An antibody binding this site on a nucleotidyltransferase family protein from Ignavibacteria faces a problem of mixed chemistry. Leucine, phenylalanine and methionine side chains on the target's helices lie close to strands and loops bearing both acidic and basic residues. The binder, an Fv made of heavy-chain and light-chain variable domains, has to cover the greasy parts while accommodating the charges next door.

Every structure and binding outcome here comes from a computer model, and none has been measured.

The target sequence: MDKTEIQYLLKKNMHKLESMFGVTNIGLFGSYARDENNEQSDIDIVVEVMGADLFLMASLKNYLENIFQKKVDIVRLRKNMNNLLKKRIEQNALYVR

The starting design: VH: QVQLVQSGAEVKKPGSSVKVSCKASGGSISDYAISWVRQAPGQGLEWMGWISLYYDRKNYAQKFQGRVIITADESSNTAYMELNSLKSEDTAVYYCAKINDGYDYDRASDNNLAFDIWGQGTMVTVSS VL: DIVLTQTPLSLPVSLGDQASISCRSSQSLGDFLGNIYLHWYLQKPGQSPKLLIYKVSNRASGVPDRFSGSGSGTDFTLKISRVEAEDLGVYFCSQASSSSSYTFGAGTKLELK

Co-folded model of the target and the binder:
């Protein structure tokens, strides 16, 4: 699985991501976005979500892991995030439209 | 390893308030969701509420809505539970526990929403 | 509010026995993706509760394989294939609901005959 396949699957599922989870923006970052992934790499996903809460975000993670059949790391864009992580996302995230 | 260490036992009078602390180590409390659970002597477990600084959200059990205030302070890495208008039936051991939500950077386990790490408990006795 | 009913409330055993504890919910459990956040905790005397089984059937780290969980819908079961002395205590089932809330069963005390 590569970044093109991940972006395709995100785009294909965008209606459900928006309607069921309140996703307003979603992107791929990390090793998959840089083509530096291996079979042990987690898929790193950045999201903007309306009405995020603990249970909704747990469900979103489970949903994406089911789609990708791989472990997914979800980072919600937020004001008080680690500055290095925020910079990495700003520089190399591949958002899906 | 995440560890949760709670404040010491308290004896309170009816009508007063108590504030129990829960200090985290082995990670930042801003990356956790912390739940509060109580246990009256000889009784079962009763969920009170949780806080997540990561999501900037709280939720309280309906029974405690209006009497409980759960807060957290990132600078001291500590969560707090304050229970107001105490009655004798509030006599219990109060536990804090970490919710495993899978969104912290220390991802050793599945996202399961269970209470995977518990504090040692704080006995609060309400008597006149 | 989801109510969890545990049976039995007290379960006397001899060491080496198989033990079975039931947890029944007032509503079918599961989110729209089929995830069931039904967990089991063990509280030994004088200790905090400890996670034993998560999401129906998954053992927490360090939990021996003599513990198994099963169930679906409204009916869930914890089994201990061969009870050992360190297994004695009170077992609680718990659920996490889509309303971002938790409930516990009343507990089952596993104790020697």
């Amino acid at each position: 699985m590569d970044k093109t396949e991940i972006q395709y699957l995100l785009k294909k599922n965008m209606h459900k991501l928006e309607s069921m989870f309140g996703v307003t923006n979603i992107g791929l970052f990390g090793s998959y976005a840089r083509d530096e992934n291996n079979e042990q790499s987690d898929i790193d996903i950045v999201v903007e979500v309306m009405g995020a809460d603990l249970f909704l975000m747990a469900s979103l993670k489970n949903y994406l892991e089911n789609i990708f059949q791989k472990k997914v790391d979800i980072v919600r864009l937020r004001k008080n995030m680690n500055n290095l992580l925020k910079k990495r996302i700003e520089q190399n995230a591949l958002y899906v439209r | 390893q995440v560890q949760l260490v709670q404040s010491g036992a308290e004896v309170k009078k009816p009508g007063s308030s108590v504030k129990v602390s829960c200090k985290a180590s082995g990670g930042s409390i801003s990356d956790y969701a912390i739940s509060w659970v109580r246990q009256a002597p000889g009784q079962g477990l009763e969920w009170m509420g949780w806080i997540s600084l990561y999501y900037d959200r709280k939720n309280y059990a309906q029974k405690f809505q209006g009497r409980v205030i759960i807060t957290a302070d990132e600078s001291s890495n500590t969560a707090y539970m304050e229970l107001n208008s105490l009655k004798s039936e509030d006599t219990a051991v109060y536990y804090c526990a970490k919710i495993n939500d899978g969104y912290d950077y220390d991802r050793a386990s599945d996202n399961n929403l269970a209470f995977d790490i518990w504090g040692q408990g704080t006995m609060v006795t309400v008597s006149s | 509010d989801i109510v969890l009913t545990q049976t039995p409330l007290s379960l006397p055993v001899s060491l080496g026995d198989q033990a079975s504890i039931s947890c029944r919910s007032s509503q079918s459990l599961g989110d729209f993706l089929g995830n069931i956040y039904l967990h089991w905790y063990l509280q030994k005397p004088g200790q905090s509760p400890k996670l034993l089984i998560y999401k129906v059937s998954n053992r927490a780290s360090g939990v021996p394989d003599r513990f198994s969980g099963s169930g679906s819908g409204t009916d869930f079961t914890l089994k201990i294939s061969r009870v050992e002395a360190e297994d004695l205590g009170v077992y609680f089932c718990s659920q996490a609901s889509s309303s971002s809330s938790y409930t516990f069963g009343a507990g089952t005390k596993l104790e020697l005959k």

Numbering runs sequentially along each chain and follows no standard antibody scheme. Each candidate makes one or two swaps in the template, meaning the best design so far, and is compared with it.

## Candidate 1: heavy-chain 55

Heavy-chain Tyr55Glu is predicted to preserve binding. In CDR-H2, the tyrosine lies against the target's Ala52, Asp53, Leu54, Met57 and Arg76. Glutamate gives up that broad contact for a salt bridge with Arg76, and the trade seems roughly even. The starting design remains the template.

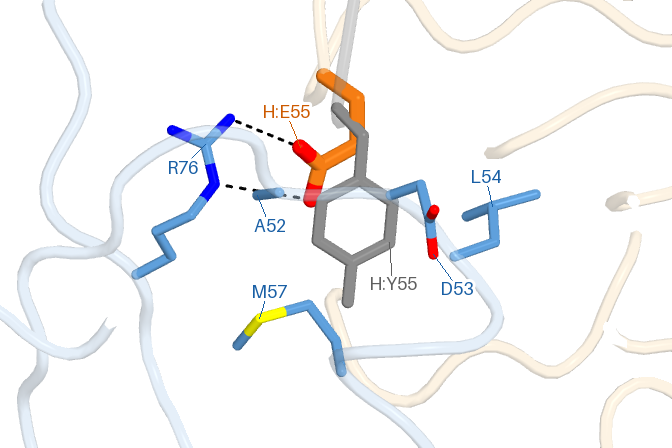
Heavy-chain Tyr55Glu, with the old side chain in gray, the new one in orange and the target's Ala52, Asp53, Leu54, Met57 and Arg76 in blue. The close-ups each come from a single predicted structure, whose polar contacts are dashed; the discussion ignores those that don't recur across predictions.

## Candidate 2: heavy-chain 106 and 108

In the variant carrying heavy-chain Asp106Gly and Ala108Leu, the modelled bond with the target is stronger than in the template. Neither original CDR-H3 residue holds a steady contact. Gly106 only grazes the target, but Leu108 settles against its Met57, Lys61 and Ile74 and forms a backbone-to-backbone hydrogen bond with Ile74. Heavy-chain Arg107 also gains a salt bridge to the target's Asp44.

Leucine plausibly fills a hydrophobic spot that alanine cannot reach, while glycine may let the loop bend into place. The swaps arrive together, so neither can claim the credit. Both enter the template.

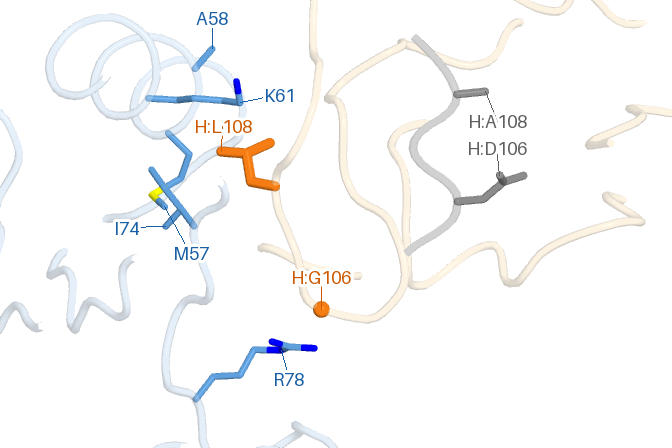
Heavy-chain Ala108Leu and Asp106Gly near the target's Met57, Ala58, Lys61, Ile74 and Arg78, with the old binder laid onto the new pose.

## Candidate 3: heavy-chain 106

Introducing heavy-chain Gly106Arg decreases the predicted affinity. The arginine finds no lasting partner, and heavy-chain Leu108 loses its contacts with the target's Met57 and Lys61, along with the backbone bond to Ile74. This suggests that position 106 matters through the shape it allows the loop to take. Glycine stays.

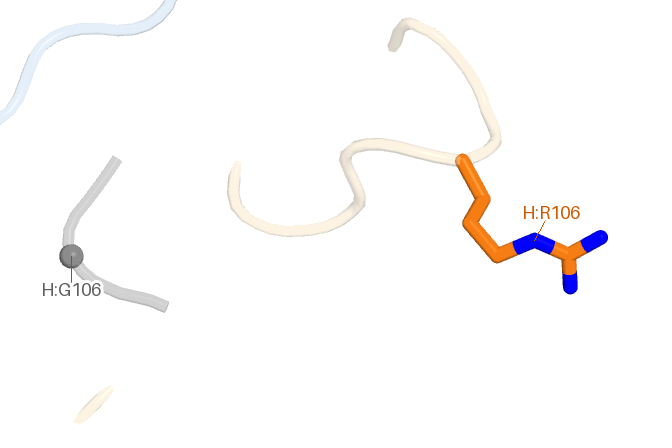
Heavy-chain Gly106Arg, with the old binder laid onto the new pose and no target residue close enough to draw.

## Candidate 4: heavy-chain 106 and light-chain 31

Together, heavy-chain Gly106Ala and light-chain Asp31Thr reduce computed binding. In the template, Gly106 brushes the target's Ile74 and Val75, while Asp31 in CDR-L1 brushes its Ser59 and Asn62. The variant cannot be placed reliably, so its contacts offer no explanation. A need for glycine's flexibility would fit, but the light-chain swap could equally be responsible. Neither is kept.

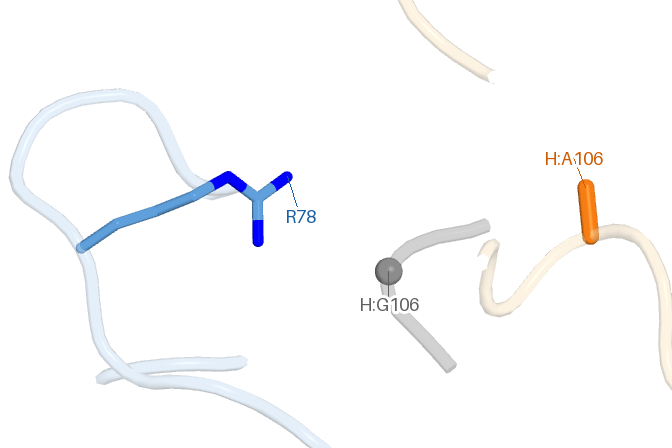
Heavy-chain Gly106Ala and the target's Arg78, with the variant laid onto the earlier design's pose.

## Candidate 5: heavy-chain 55

The heavy-chain Tyr55Arg variant shows far poorer predicted binding. The model finds no trustworthy arrangement to replace the tyrosine's contacts. Since glutamate is tolerated here, losing the ring is unlikely to be the whole cause. A more probable culprit is a positive charge set beside the target's Arg76. The template is unchanged.

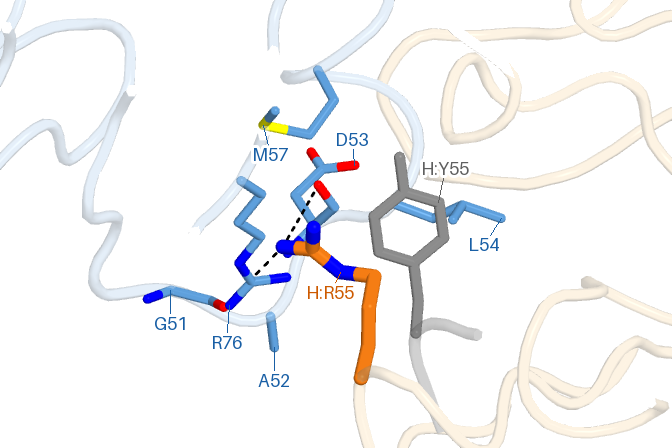
Heavy-chain Tyr55Arg with the target's Gly51, Ala52, Asp53, Leu54, Met57 and Arg76.

## Candidate 6: light-chain 35

By the model's reckoning, the light-chain Asn35Val variant is a stronger binder than the template. Both side chains rest against the target's Asn62 from CDR-L1, and elsewhere heavy-chain Leu113 regains a contact with the target's Ala58. The original asparagine makes no hydrogen bond to the target, so valine may offer similar contact without the cost of stripping water from an amide. Val35 is carried forward.

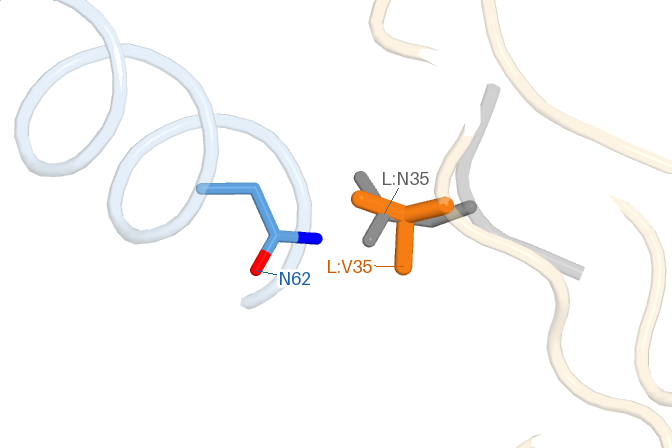
Light-chain Asn35Val beside the target's Asn62.

## Candidate 7: light-chain 96

Light-chain Ala96Val is expected to strengthen binding. Curiously, this CDR-L3 position has less contact with the target's Phe55 afterwards. Light-chain Asp31 and Tyr37 now meet that ring, while heavy-chain Trp50 and light-chain Ser100 cease to press on it. Heavy-chain Arg57 also gains a hydrogen bond to the backbone of the target's Ala52. The benefit appears to be indirect, perhaps a resettling of the loops around Phe55. Val96 joins the template.

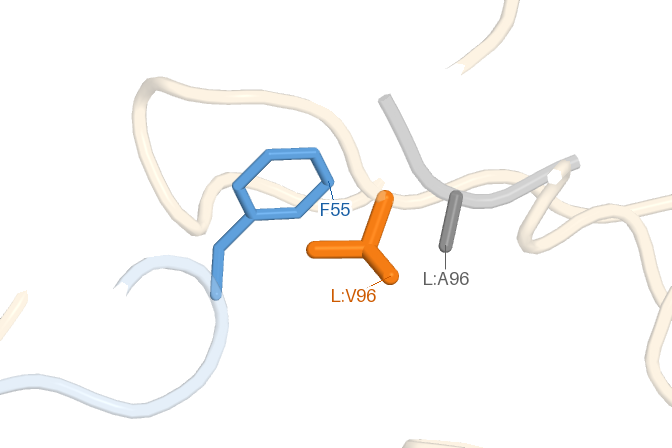
Light-chain Ala96Val beside the target's Phe55.

## Candidate 8: light-chain 32 and 35

With light-chain Phe32Ile and Val35Ile, the computed bond is about as strong as in the template. Ile32 keeps the contact with the target's Met20, and Ile35 keeps the one with its Asn62. Both positions seem to accept another hydrophobic shape, although opposing effects could be cancelling. The template retains Phe32 and Val35.

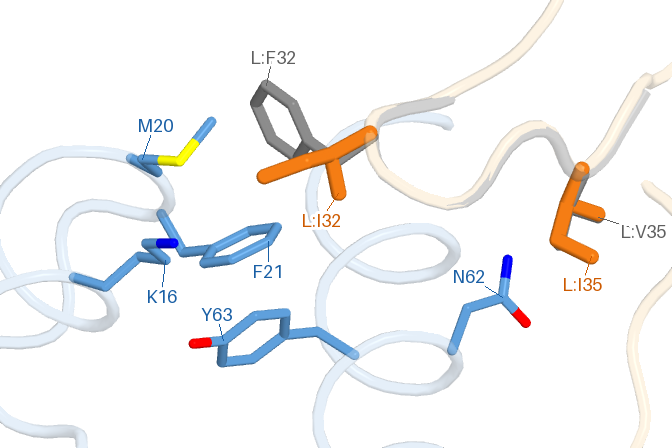
Light-chain Phe32Ile and Val35Ile with the target's Lys16, Met20, Phe21, Asn62 and Tyr63.

## Candidate 9: light-chain 102

Introducing light-chain Tyr102Arg lowers the modelled affinity. The tyrosine only skims the target's Leu54, and arginine holds no steady contact at all. Nearby, light-chain Ser98 loses touch with the target's Phe55, and light-chain Ser100 loses hydrogen bonds to the target's Asp53 and Phe55 backbone, though light-chain Ser99 picks up Asp53. The tyrosine may brace CDR-L3 in a useful shape, and it stays.

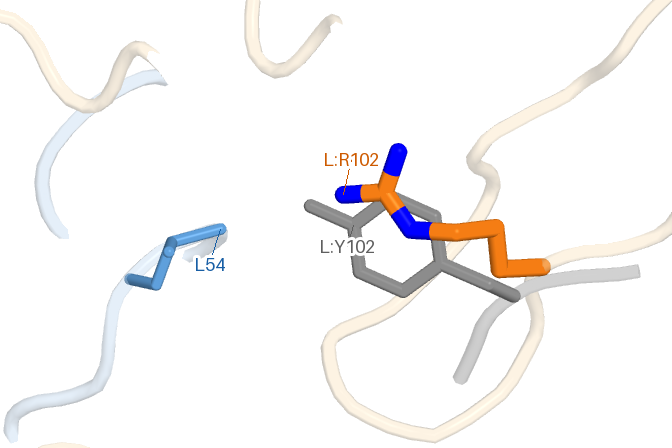
Light-chain Tyr102Arg near the target's Leu54.

## Candidate 10: heavy-chain 107

In this binder, heavy-chain Arg107His does little to alter predicted binding. Arginine lies against the target's Phe29 and Val75 and forms a salt bridge with its Asp44. Histidine loses the bridge but keeps the other contacts, reaches the target's Leu85 and hydrogen-bonds to its Asp73. The new interactions seem to compensate for the lost one, and Arg107 remains in the template.

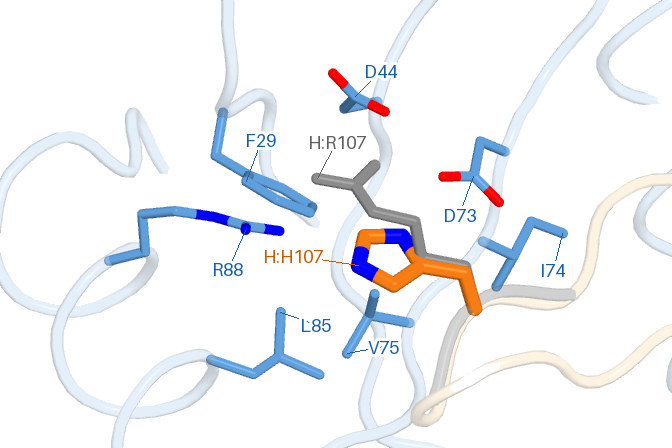
Heavy-chain Arg107His among the target's Phe29, Asp44, Asp73, Ile74, Val75, Leu85 and Arg88.

## Candidate 11: heavy-chain 113

The heavy-chain Leu113Ser variant shows much poorer binding in the model. This CDR-H3 leucine sits against the target's Leu54, Phe55 and Ala58, and with serine the complex has no dependable predicted arrangement. A small polar side chain probably leaves that hydrophobic patch badly covered. Leucine is retained.

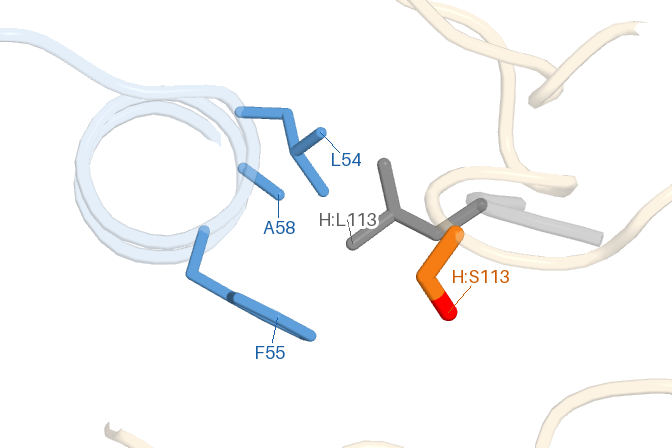
Heavy-chain Leu113Ser with the target's Leu54, Phe55 and Ala58.

## Candidate 12: heavy-chain 50 and 55

By the model's reckoning, the variant with heavy-chain Trp50Phe and Tyr55Phe is about as good a binder as the template. Phe50 still touches the target's Leu54, and Phe55 of the heavy chain keeps all the tyrosine's contacts. A few hydrogen bonds disappear elsewhere, but neither tryptophan's larger ring system nor tyrosine's hydroxyl looks essential. The swaps are not carried forward.

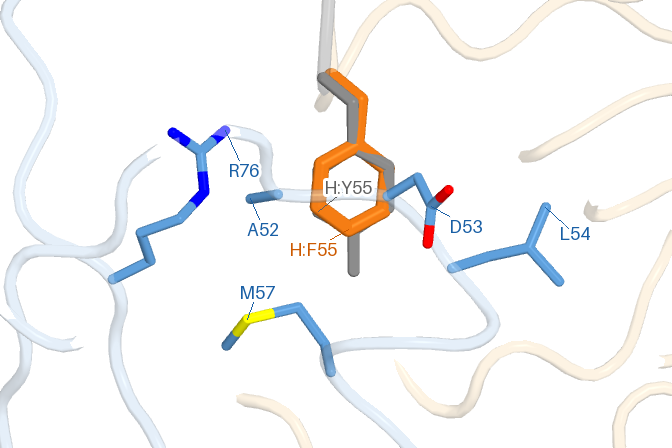
Heavy-chain Tyr55Phe with the target's Ala52, Asp53, Leu54, Met57 and Arg76.

## Candidate 13: light-chain 35

Light-chain Val35Asp is predicted to weaken binding sharply. Aspartate keeps the contact with the target's Asn62 and even adds a hydrogen bond to it, so the contacts alone do not explain the drop. A likely reason is that partly burying a charge costs more than the bond repays. That fits valine's advantage over asparagine and the apparent tolerance of isoleucine. Val35 stays.

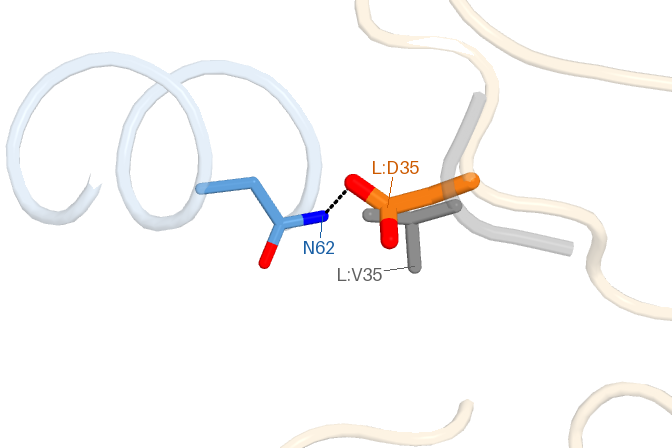
Light-chain Val35Asp beside the target's Asn62.

## Candidate 14: heavy-chain 55 and light-chain 33

In the variant combining heavy-chain Tyr55Ile and light-chain Leu33Ala, the predicted bond is stronger than in the template. Ile55 holds the target's Ala52, Asp53 and Leu54 but lets go of Met57 and Arg76. Ala33, in CDR-L1, keeps the target's Asn62 and gives up Asn66. Both residues touch less than before, so the gain has no obvious source in their contacts. Smaller side chains might let the surfaces seat better, but the two effects cannot be separated. Both swaps enter the template.

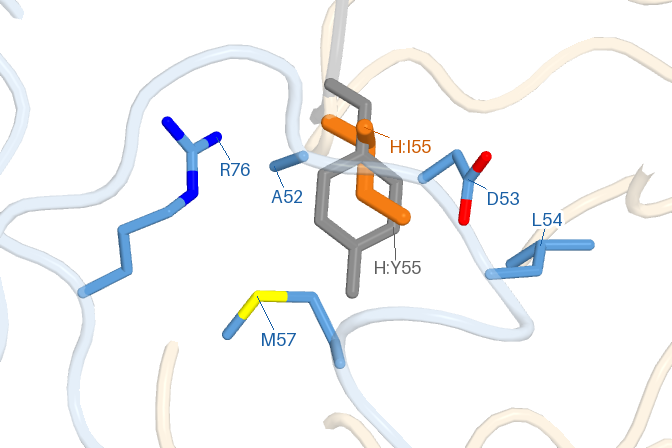
Heavy-chain Tyr55Ile with the target's Ala52, Asp53, Leu54, Met57 and Arg76.

## Candidate 15: light-chain 37 and 97

Introducing light-chain Tyr37Arg and Ser97Gly greatly decreases the computed affinity. Tyr37 lies against the target's Phe55 and hydrogen-bonds to its Asn62, whereas arginine makes only glancing contacts. Light-chain position 97 merely brushes Phe55 either way. Farther off, heavy-chain Arg107 loses its salt bridges to the target's Asp44 and Asp73. Losing tyrosine's dual role is a plausible cause, though glycine could also loosen CDR-L3. Neither swap is kept.

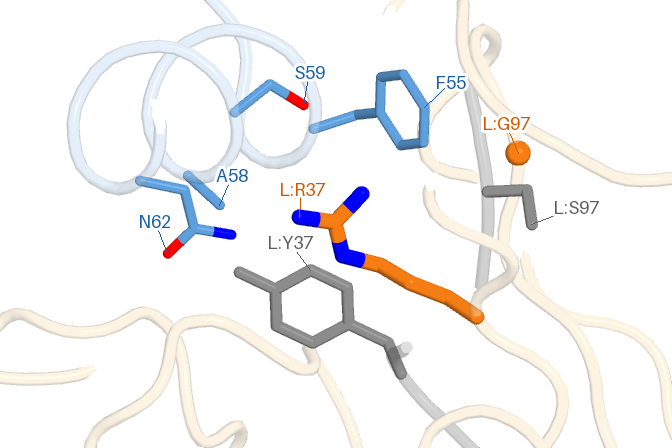
Light-chain Tyr37Arg and Ser97Gly with the target's Phe55, Ala58, Ser59 and Asn62.

## The resulting design

Candidate 14 is the best overall, with a confidently modelled interface and far better predicted binding than the start. It carries heavy-chain Tyr55Ile, Asp106Gly and Ala108Leu, plus light-chain Leu33Ala, Asn35Val and Ala96Val.

Its sequence: VH: QVQLVQSGAEVKKPGSSVKVSCKASGGSISDYAISWVRQAPGQGLEWMGWISLYIDRKNYAQKFQGRVIITADESSNTAYMELNSLKSEDTAVYYCAKINDGYDYGRLSDNNLAFDIWGQGTMVTVSS VL: DIVLTQTPLSLPVSLGDQASISCRSSQSLGDFAGVIYLHWYLQKPGQSPKLLIYKVSNRASGVPDRFSGSGSGTDFTLKISRVEAEDLGVYFCSQVSSSSSYTFGAGTKLELK

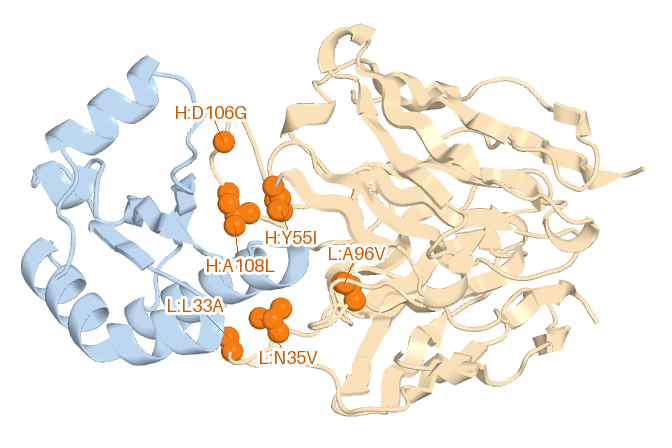
The whole final complex, with the target in pale blue, the binder in pale orange and side chains that differ from the start as orange spheres.

## What this target wants

The predictions favor hydrophobic cover for the target's Leu54, Phe55 and Ala58, with heavy-chain Leu113 at the center. Heavy-chain Trp50 and Ile55 add to the cover of Leu54, while light-chain Tyr37 spans the target's Phe55 and Asn62 with its ring and hydroxyl. Light-chain 35 does best with a branched nonpolar side chain, and a hydrophobic residue at light-chain 32 suits the target's Met20.

A second foothold comes from heavy-chain Leu108 against the target's Met57, Lys61 and Ile74, apparently supported by flexible Gly106 in the same loop. Between them, either arginine or histidine can serve the target's acidic Asp44 and Asp73 region. Light-chain Val96 and Tyr102 seem to help by shaping their surroundings.

The predictions argue against arginine at heavy-chain 55 or 106 or at light-chain 102, a small polar residue at heavy-chain 113, and aspartate at light-chain 35. Replacing light-chain Tyr37 with arginine also looks risky, though it is only tested in a pair. An added hydrogen bond or salt bridge is no guarantee of better modelled binding here, and the favored designs keep small or nonpolar side chains at the changed positions.